An antibody Fv against the UPF0225 protein XC_4246

Our target was XC_4246, a UPF0225 protein from Xanthomonas campestris pv. campestris. The site ran from a helical face, across a loop, to a set of strands.

Target sequence: MSPSTPTDPCPCGRAAGYAQCCGQYHAGAAAPDAETLMRARYSAYVRRNVDYLLASWHPSTRPAELALDEGGRTTWLGLNVQRAIATGADTAEVVFLARYRIGGGSAVRMTEHSRFVREDGHWYYLDAR

Starting Fv: VH: QVQLVQSGAEVKKPGASVKVSCKASGYTFTSYPIHWVRQAPGQGLEWMGRIITDSGNTKYAPRLQDRVTMTRDTSTSTVYMELSSLRSEDTAVYYCARPRPRNPWYWGQGTTVTVSS VL: DVVMTQSPLSLPVTLGQPASISCKSSQSLTRYKGYTFLNWFQQRPGQSPRRLIYWASNRASGVPDRFSGSGSGTDFTLKISRVEAEDVGVYYCMQSLGAPLTFGQGTRLEIK

Here is the predicted structure of the unmutated complex.
């Protein structure tokens, strides 16, 4: 196993290299909570890991197609998790701000209020409010 | 002990509408979408659509989208599926279900709808 | 829509013998690194469907190990290593890649 180096920081913004952070969840480890899943999903968007995004999406809400980053023009600029709230024993919500830029354009700020459910020890993204 | 309990059998004439209910219990109703699947006699399963129980947002199978309406009542934890302009080929057992990623789905007991002249 | 085609549609089997059911999809259900959005359901007479297999080859909780799934891309197989009387019913493949969710026509398994 190759440890992450300082030149491969995790996109999610936690103080760790990708391999010791979101990389473990992309490799199959279960995220321990909804915030961690949301960070792993953000990192999957950054790395264009479509498989992880679809597998961590609840099947009742998963889209038929997931088009990521046509032409590789999206630059992700950061993630700020604003709130993470347990709403039940197996339900949670996360409010976050993500920033990105397309091509050479200006930064875009995106705020989302996401819902998550846990089933059989695994958290799944449900939808946005 | 999750349960989905559906309304009883219905007999309808062509051109009528039918509304089938699905009452959920044993979990937080608004946290999980409900799907509808039907099965004509001697035939396979057909996905009809799903409703997000929190928002009421729906997605329908393209074949049925002009005739199907799904709604919910959060105060009674109940989802409804209405199918209009009924035809004989709409004769089927109608199921509500809550899909699960890695486990068997939860299913209602099924509601038989018969469309005959 | 993704079309799912099963064969055979009728499958008489002697108790204790193996059974095999084929399913083909009109487009690949395997995305990048091997997640394959193919499911198998069993429906016993008079009962609601029951999922046996998810992601092409993973048994759902409580499913006996005589059931196995295999395949990727567009070609999939459900096998029962030794058919038991309780296995009588109709078997469906289903794609869960996205809406509309679509099922095969079903394979009726009968004891001959």
């Amino acid at each position: 196993m190759s440890p992450s180096t300082p030149t491969d920081p995790c996109p999610c913004g936690r103080a760790a290299g990708y391999a010791q952070c979101c990389g473990q969840y992309h490799a199959g480890a279960a995220a321990p909570d909804a915030e961690t899943l949301m960070r792993a999903r953000y990192s999957a968007y950054v790395r264009r890991n479509v498989d992880y995004l679809l597998a961590s999406w609840h099947p009742s809400t998963r889209p038929a197609e997931l088009a990521l980053d046509e032409g590789g023009r999206t630059t992700w600029l950061g993630l700020n998790v604003q709130r993470a709230i347990a709403t039940g024993a197996d339900t949670a919500e996360v409010v976050f701000l993500a920033r990105y830029r397309i091509g050479g354009g200006s930064a875009v700020r995106m705020t989302e209020h996401s819902r998550f459910v846990r089933e059989d020890g695994h958290w799944y993204y449900l939808d946005a409010r | 002990q999750v349960q989905l309990v559906q309304s009883g059998a219905e007999v309808k004439k062509p051109g009528a509408s039918v509304k089938v209910s699905c009452k959920a219990s044993g979990y937080t109703f608004t946290s999980y979408p409900i799907h509808w699947v039907r099965q004509a006699p001697g035939q396979g399963l057909e996905w009809m659509g799903r409703i997000i129980t929190d928002s009421g947002n729906t997605k329908y199978a393209p074949r049925l989208q002009d005739r199907v309406t799904m709604t919910r009542d959060t105060s009674t934890s109940t989802v409804y599926m209405e199918l209009s302009s009924l035809r004989s080929e709409d004769t089927a057992v109608y199921y509500c279900a809550r899909p699960r990623p890695r486990n068997p789905w939860y299913w209602g007991q099924g509601t038989t709808v018969t469309v005959s002249s | 829509d993704v079309v799912m085609t099963q064969s055979p549609l009728s499958l008489p089997v002697t108790l204790g013998q193996p059974a095999s059911i084929s399913c083909k999809s009109s487009q690949s259900l395997t995305r990048y690194k091997g997640y394959t959005f193919l499911n198998w359901f069993q429906q016993r007479p008079g009962q609601s469907p029951r999922r046996l297999i998810y992601w092409a080859s993973n048994r759902a909780s409580g499913v006996p190990d005589r059931f196995s799934g295999s395949g990727s891309g567009t070609d999939f197989t459900l096998k029962i290593s030794r058919v038991e009387a309780e296995d009588v019913g109709v078997y469906y493949c289903m794609q869960s890649l996205g809406a509309p969710l679509t099922f095969g026509q079903g394979t009726r398994l009968e004891i001959k």

Every structure and binding effect here was predicted by computer, and none was measured. Residues were numbered sequentially along each chain.

Let us get our bearings. At the start, CDR-L1 lay along the target helix bearing D51, L54 and A55. VH covered the strands around target R115, E119 and Y124, and both chains reached the target loop containing P59, S60 and R62. Each variant was made from, and compared with, the best design so far, which I will call the incumbent.

1. VL T30->D gave a predicted loss of affinity. This CDR-L1 threonine had made no consistent contact with the target, and the variant could not be placed reliably on the site. The mutation added a negative charge to the loop, but we had no contacts with which to explain the result.

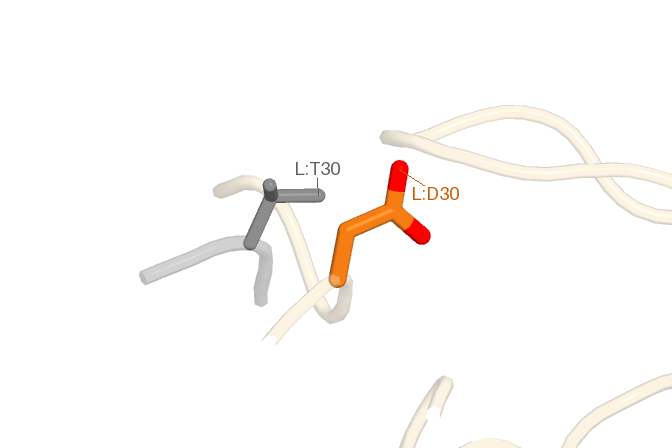
VL T30->D, with the old side chain gray and the new one orange; target residues, blue in close-ups, were too distant to be drawn here. In every panel, a dashed line is a polar contact in that particular model; the text goes by what most predictions agree on, which may be fewer bonds.

2. With VL R31->H, one position along CDR-L1, predicted affinity decreased. The arginine had only grazed target D51, L54 and A64. Histidine is shorter and usually neutral, so reach or charge may have mattered, but the variant's position on the target was too uncertain to tell. The starting Fv remained the incumbent.

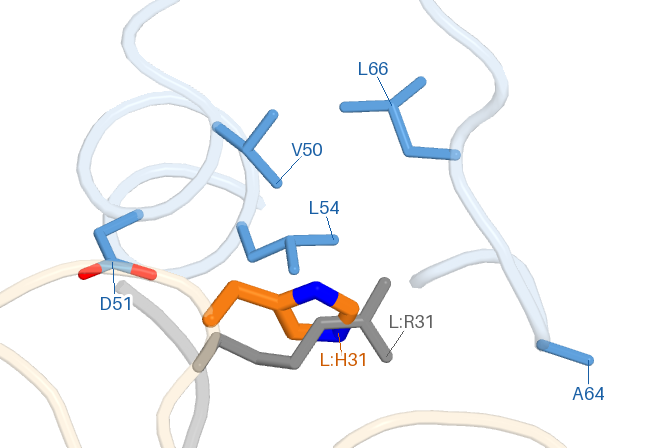
VL R31->H beside target V50, D51, L54, A64 and L66.

3. VL G34->R/L101->F produced a large predicted gain and became the incumbent. In CDR-L1, the glycine had merely brushed target D51. The arginine rested against target A27 and hydrogen-bonded to its backbone, while its own backbone bonded to D51. In CDR-L3, the phenylalanine just reached target P59, where leucine had made no lasting contact. Both side chains extended the binder's reach, but this comparison could not divide the credit between them.

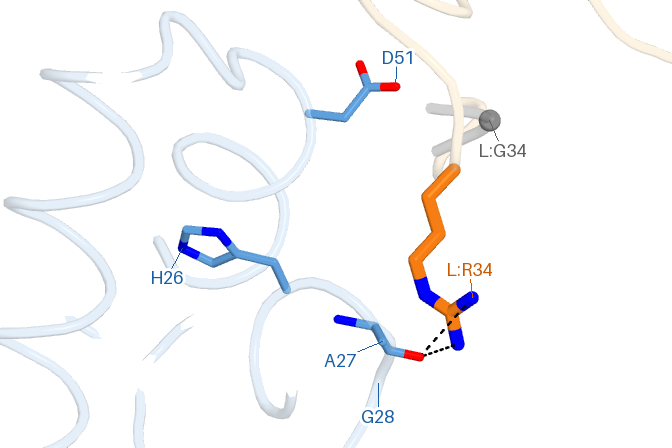
VL G34->R with target H26, A27, G28 and D51, the old binder overlaid on the new pose.

4. VL R31->N was predicted to be damaging, though with some doubt. In the incumbent, the arginine lay against target V50 and bonded through its backbone to target D51. Asparagine kept that bond but gave up V50, and nearby VL K33 and R34 lost hydrogen bonds to target D51 and A27, respectively. A short side chain here may have left the loop less well seated.

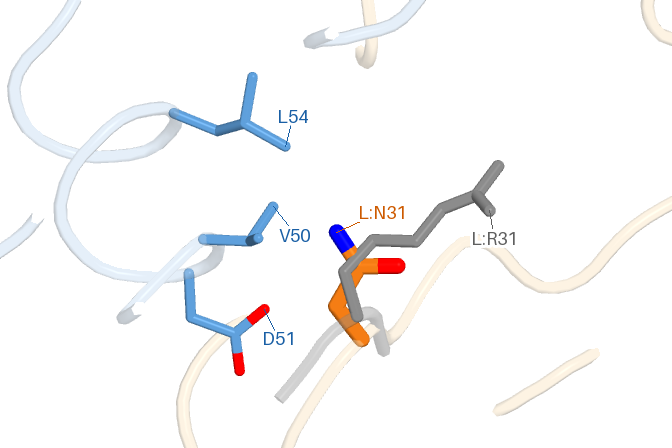
VL R31->N with target V50, D51 and L54.

5. VH S31->L/VL K33->E lowered predicted affinity. The leucine, in CDR-H1, nestled against target T91, V117 and L126, which serine had hardly reached. The glutamate, in CDR-L1, kept the backbone hydrogen bond that lysine had made to target D51. An acid placed near that aspartate might have outweighed the added hydrophobic contact, but neither mutation was tried alone, and neither was carried forward.

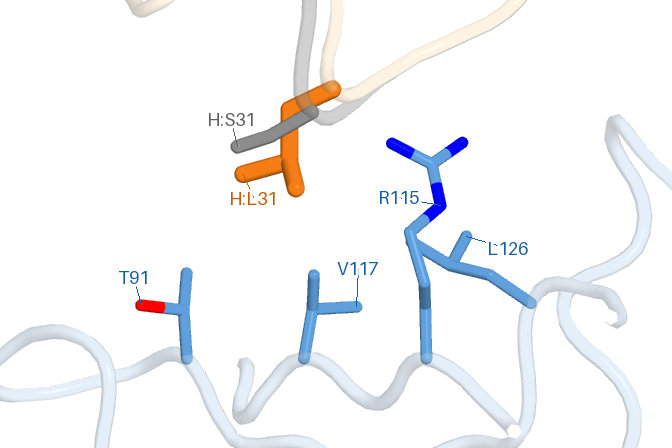
VH S31->L among target T91, R115, V117 and L126.

6. VL S96->D, in CDR-L3, increased predicted affinity greatly and joined the incumbent. Serine had engaged target R62 only through a backbone hydrogen bond. Aspartate preserved that bond, added a salt bridge to the same arginine and settled against target P59. Some VH contacts shifted as well, but the simplest reading was that a short acidic side chain supplied the countercharge R62 could use.

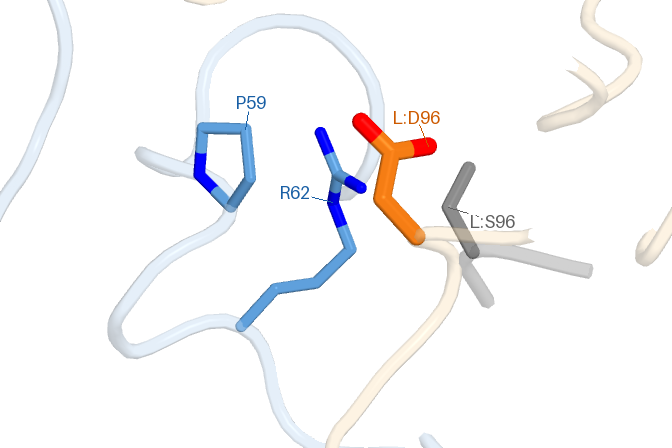
VL S96->D with target P59 and R62.

7. For VL R34->G/F37->Y, both in CDR-L1, the result was a predicted loss. Glycine retained the backbone bond to target D51, but the arginine's packing there disappeared, as did its hydrogen bonds to the backbone of target H26 and A27. Phenylalanine had lain against target L54, A55 and R62; tyrosine stayed on R62 and bonded to the backbone of A55. From this pair alone, either mutation could have been responsible.

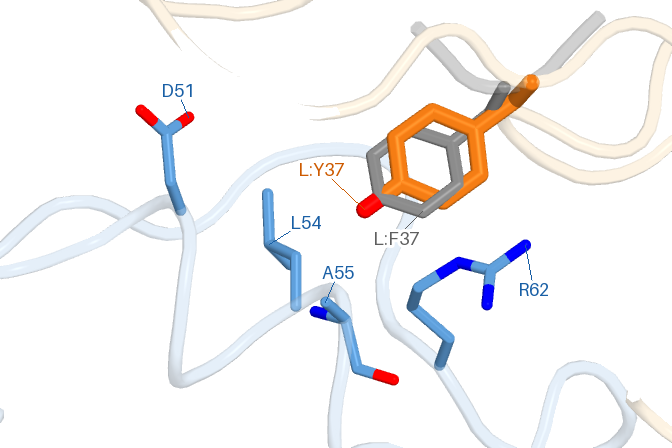
VL F37->Y with target D51, L54, A55 and R62.

8. VL F37->K was predicted to be severely damaging. Lysine still touched target R62, but it surrendered the ring's contacts with target L54 and A55 and brought a positive charge close to the arginine. It probably paid both for uncovering a hydrophobic patch and for putting like charges together.

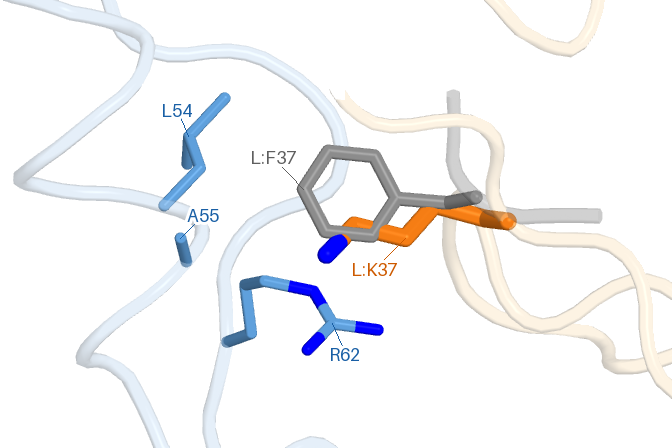
VL F37->K facing target L54, A55 and R62.

9. VL F37->Y on its own was predicted to be tolerated, with about the same affinity, and the incumbent kept phenylalanine. The tyrosine ring maintained packing with target L54 and R62, while packing on A55 gave way to a hydrogen bond with its backbone. Now think back to variant 7: since tyrosine alone cost little or nothing, the loss there most likely came from removing VL R34.

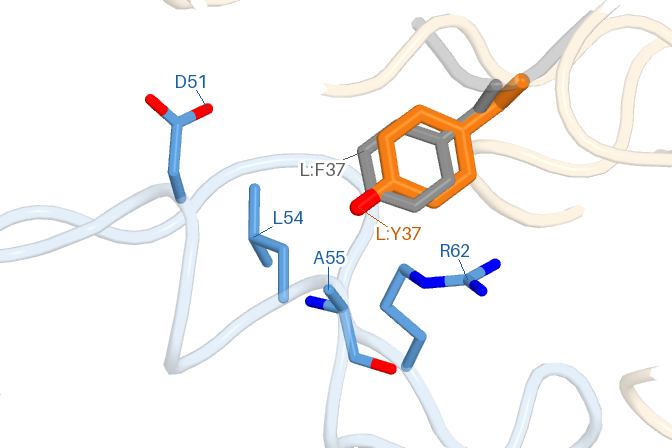
The single mutation VL F37->Y beside target D51, L54, A55 and R62.

10. VL R34->K left predicted affinity essentially unchanged, so arginine stayed. Lysine preserved both the packing against target D51 and the backbone bond to it, but lacked the hydrogen bonds to target H26 and A27. Those bonds therefore seemed dispensable. What the two residues shared, and glycine lacked, was a long, positively charged side chain beside an acidic target residue.

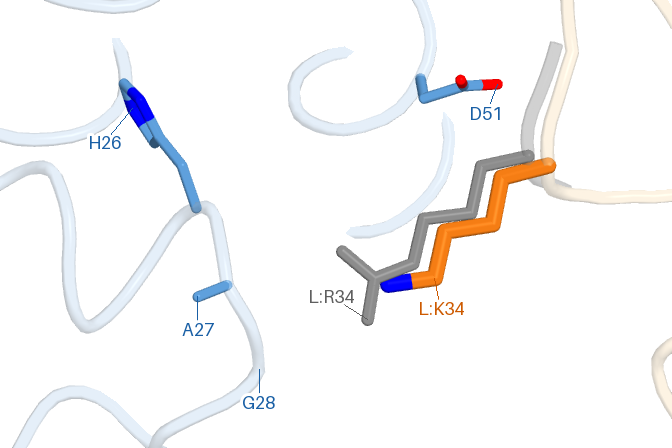
VL R34->K with target H26, A27, G28 and D51.

11. The reversion VL F101->L brought a slight predicted loss. By now the phenylalanine sat against target P59, and leucine found no stable contact in its place. Aromatic rings often stack well on proline, which could explain the preference. This isolated one of the mutations from variant 3 and suggested a modest contribution from the ring in this incumbent.

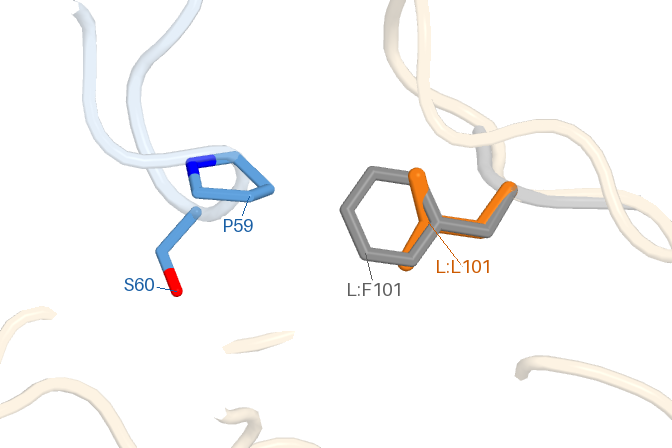
VL F101->L near target P59 and S60.

12. Predicted affinity fell with VH R50->Y, in CDR-H2. Arginine had hydrogen-bonded to the backbone of target S60, whereas tyrosine only skimmed S60 and T61. Other VH residues picked up contacts on this target loop, while CDR-H1 lost its hold on target T91 and R118. The flexible arginine may have reached a backbone group that a rigid ring could not.

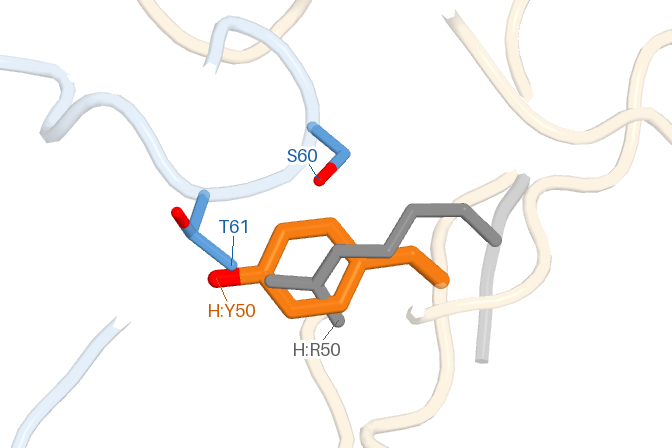
VH R50->Y beside target S60 and T61.

13. VL R31->Y/R34->Y caused a large predicted loss. At position 31, arginine had contacted target L54 and bonded to the backbone of A64; tyrosine lay on target V50 and L54 and bonded to the backbone of L66. At position 34, tyrosine kept only the backbone bond to target D51, losing the packing there and the bonds to H26 and A27. Stripping positive charge from a loop facing acidic residues was a plausible cause, although the blame could not be apportioned.

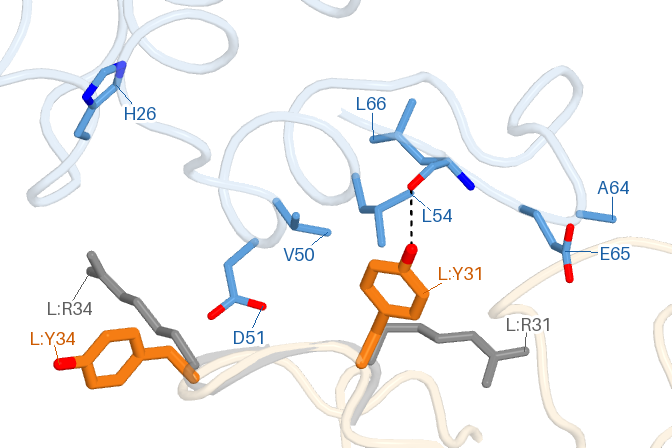
VL R31->Y/R34->Y with target H26, V50, D51, L54, A64, E65 and L66.

14. With VH R102->L, in CDR-H3, predicted affinity decreased sharply. Leucine still leaned on target H122 but could not replace the arginine's hydrogen bond to target Y124, and some CDR-L1 contacts with the helix slipped too. Hydrophobic contact alone apparently did not suffice here. The charge may also have counted, since this stretch of the target included E119 and D120.

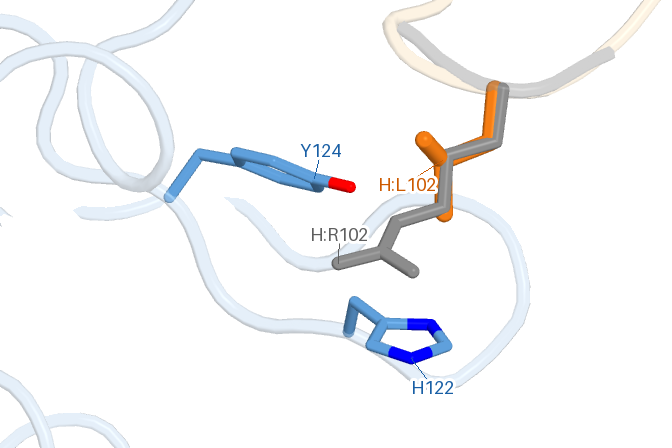
VH R102->L with target H122 and Y124.

15. VL Y32->G, in CDR-L1, gave a slight predicted gain and became the incumbent. Tyrosine had packed against target V50 and D51, which glycine scarcely touched, so the local contacts did not explain the gain. Next door, however, VL R31 acquired a salt bridge with target E65. Perhaps the smaller, more flexible residue let the loop settle differently, though that bridge had also appeared in variant 11 without a net benefit.

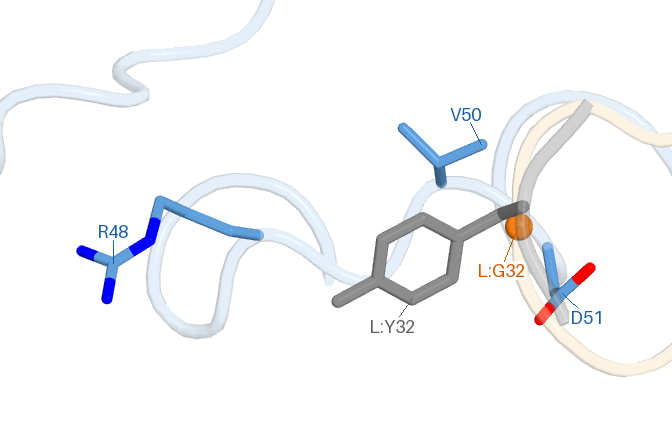
VL Y32->G near target R48, V50 and D51.

16. VL F101->L, now made in the new incumbent, was predicted to be damaging. Once again the contact with target P59 vanished and leucine offered nothing steady in return, while several VH contacts rearranged. The cost was clearer than in variant 11, and seeing the same direction in both backgrounds strengthened the case for an aromatic ring here.

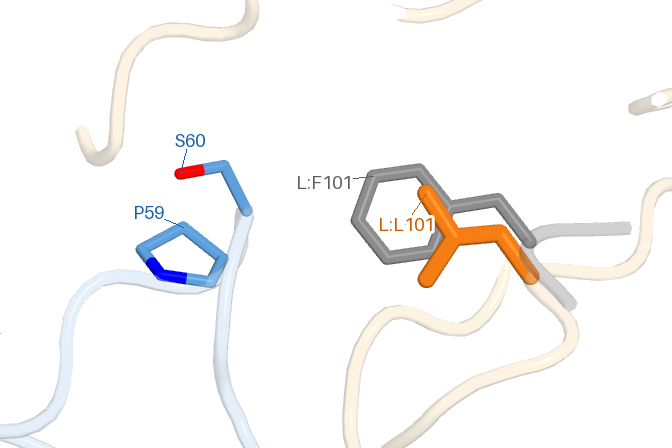
VL F101->L shown with target P59 and S60.

17. VL F37->Q led to a steep decrease in predicted affinity. Glutamine formed a hydrogen bond with target R62 but lost the ring's packing against L54, A55 and R62. Notice that glutamine is neutral, so a large loss at this position did not require the charge repulsion seen with lysine. With tyrosine tolerated, the common requirement appeared to be a broad aromatic face.

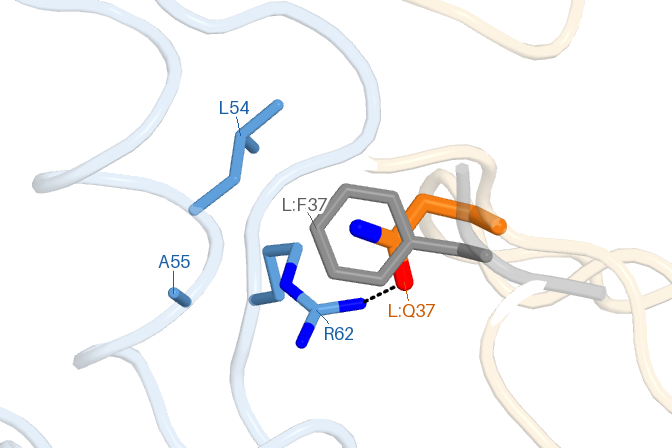
VL F37->Q facing target L54, A55 and R62.

18. VL K33->G resulted in a predicted loss. Both residues bonded to target D51 through their backbone, so the direct contact offered no explanation. Farther off, the salt bridge to target E119 passed from VH R98 to VH R100. A preference for positive charge near D51 would fit both this result and variant 5, although glycine might also have loosened the loop.

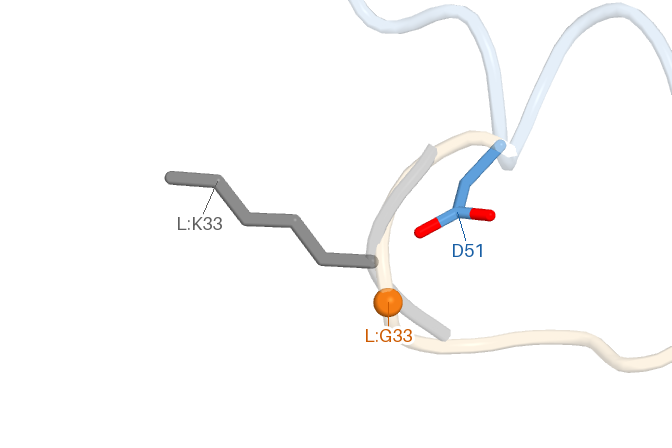
VL K33->G beside target D51.

The best design overall was therefore variant 15. It carried VL Y32->G/G34->R/S96->D/L101->F with VH unchanged, and it showed a large predicted gain over the start, with a confidently modelled interface.

Final Fv: VH: QVQLVQSGAEVKKPGASVKVSCKASGYTFTSYPIHWVRQAPGQGLEWMGRIITDSGNTKYAPRLQDRVTMTRDTSTSTVYMELSSLRSEDTAVYYCARPRPRNPWYWGQGTTVTVSS VL: DVVMTQSPLSLPVTLGQPASISCKSSQSLTRGKRYTFLNWFQQRPGQSPRRLIYWASNRASGVPDRFSGSGSGTDFTLKISRVEAEDVGVYYCMQDLGAPFTFGQGTRLEIK

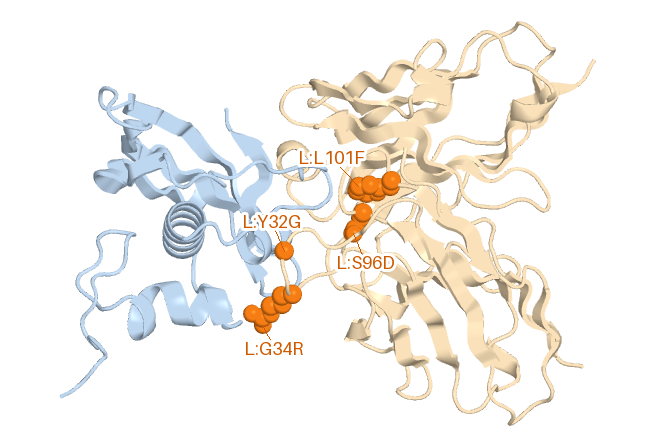
The whole final complex, with the target pale blue, the binder pale orange and the side chains that differ from the start as orange spheres.

So what did this target want from a binder? Around its central loop, the predictions favored an aspartate at VL 96 to pair with target R62, a phenylalanine at VL 101 against target P59, and an aromatic ring, phenylalanine or tyrosine, at VL 37 over target L54, A55 and R62.

Along the helix, they favored a positively charged CDR-L1 whose backbone bonded to target D51. That meant arginine at VL 31, lysine at VL 33, and either one at VL 34, with glycine slightly preferred to tyrosine at VL 32. In VH, they favored arginine at 50 for the backbone of target S60, and especially at 102 for target H122 and Y124. Salt bridges from VH D54 to target R115 and R129, VH R98 to target E119, and VH R100 to target D120 also featured in the modelled interface, though those positions were never varied.

The predictions argued against replacing the ring at VL 37 with a flexible polar or positive side chain, draining positive charge from CDR-L1, and exchanging VH R50 for tyrosine or VH R102 for leucine. They also cautioned against judging a mutation by a hydrogen bond alone: lysine at VL 34 gave up such bonds at no evident cost, while glutamine at VL 37 bonded to the target and still suffered a large predicted loss.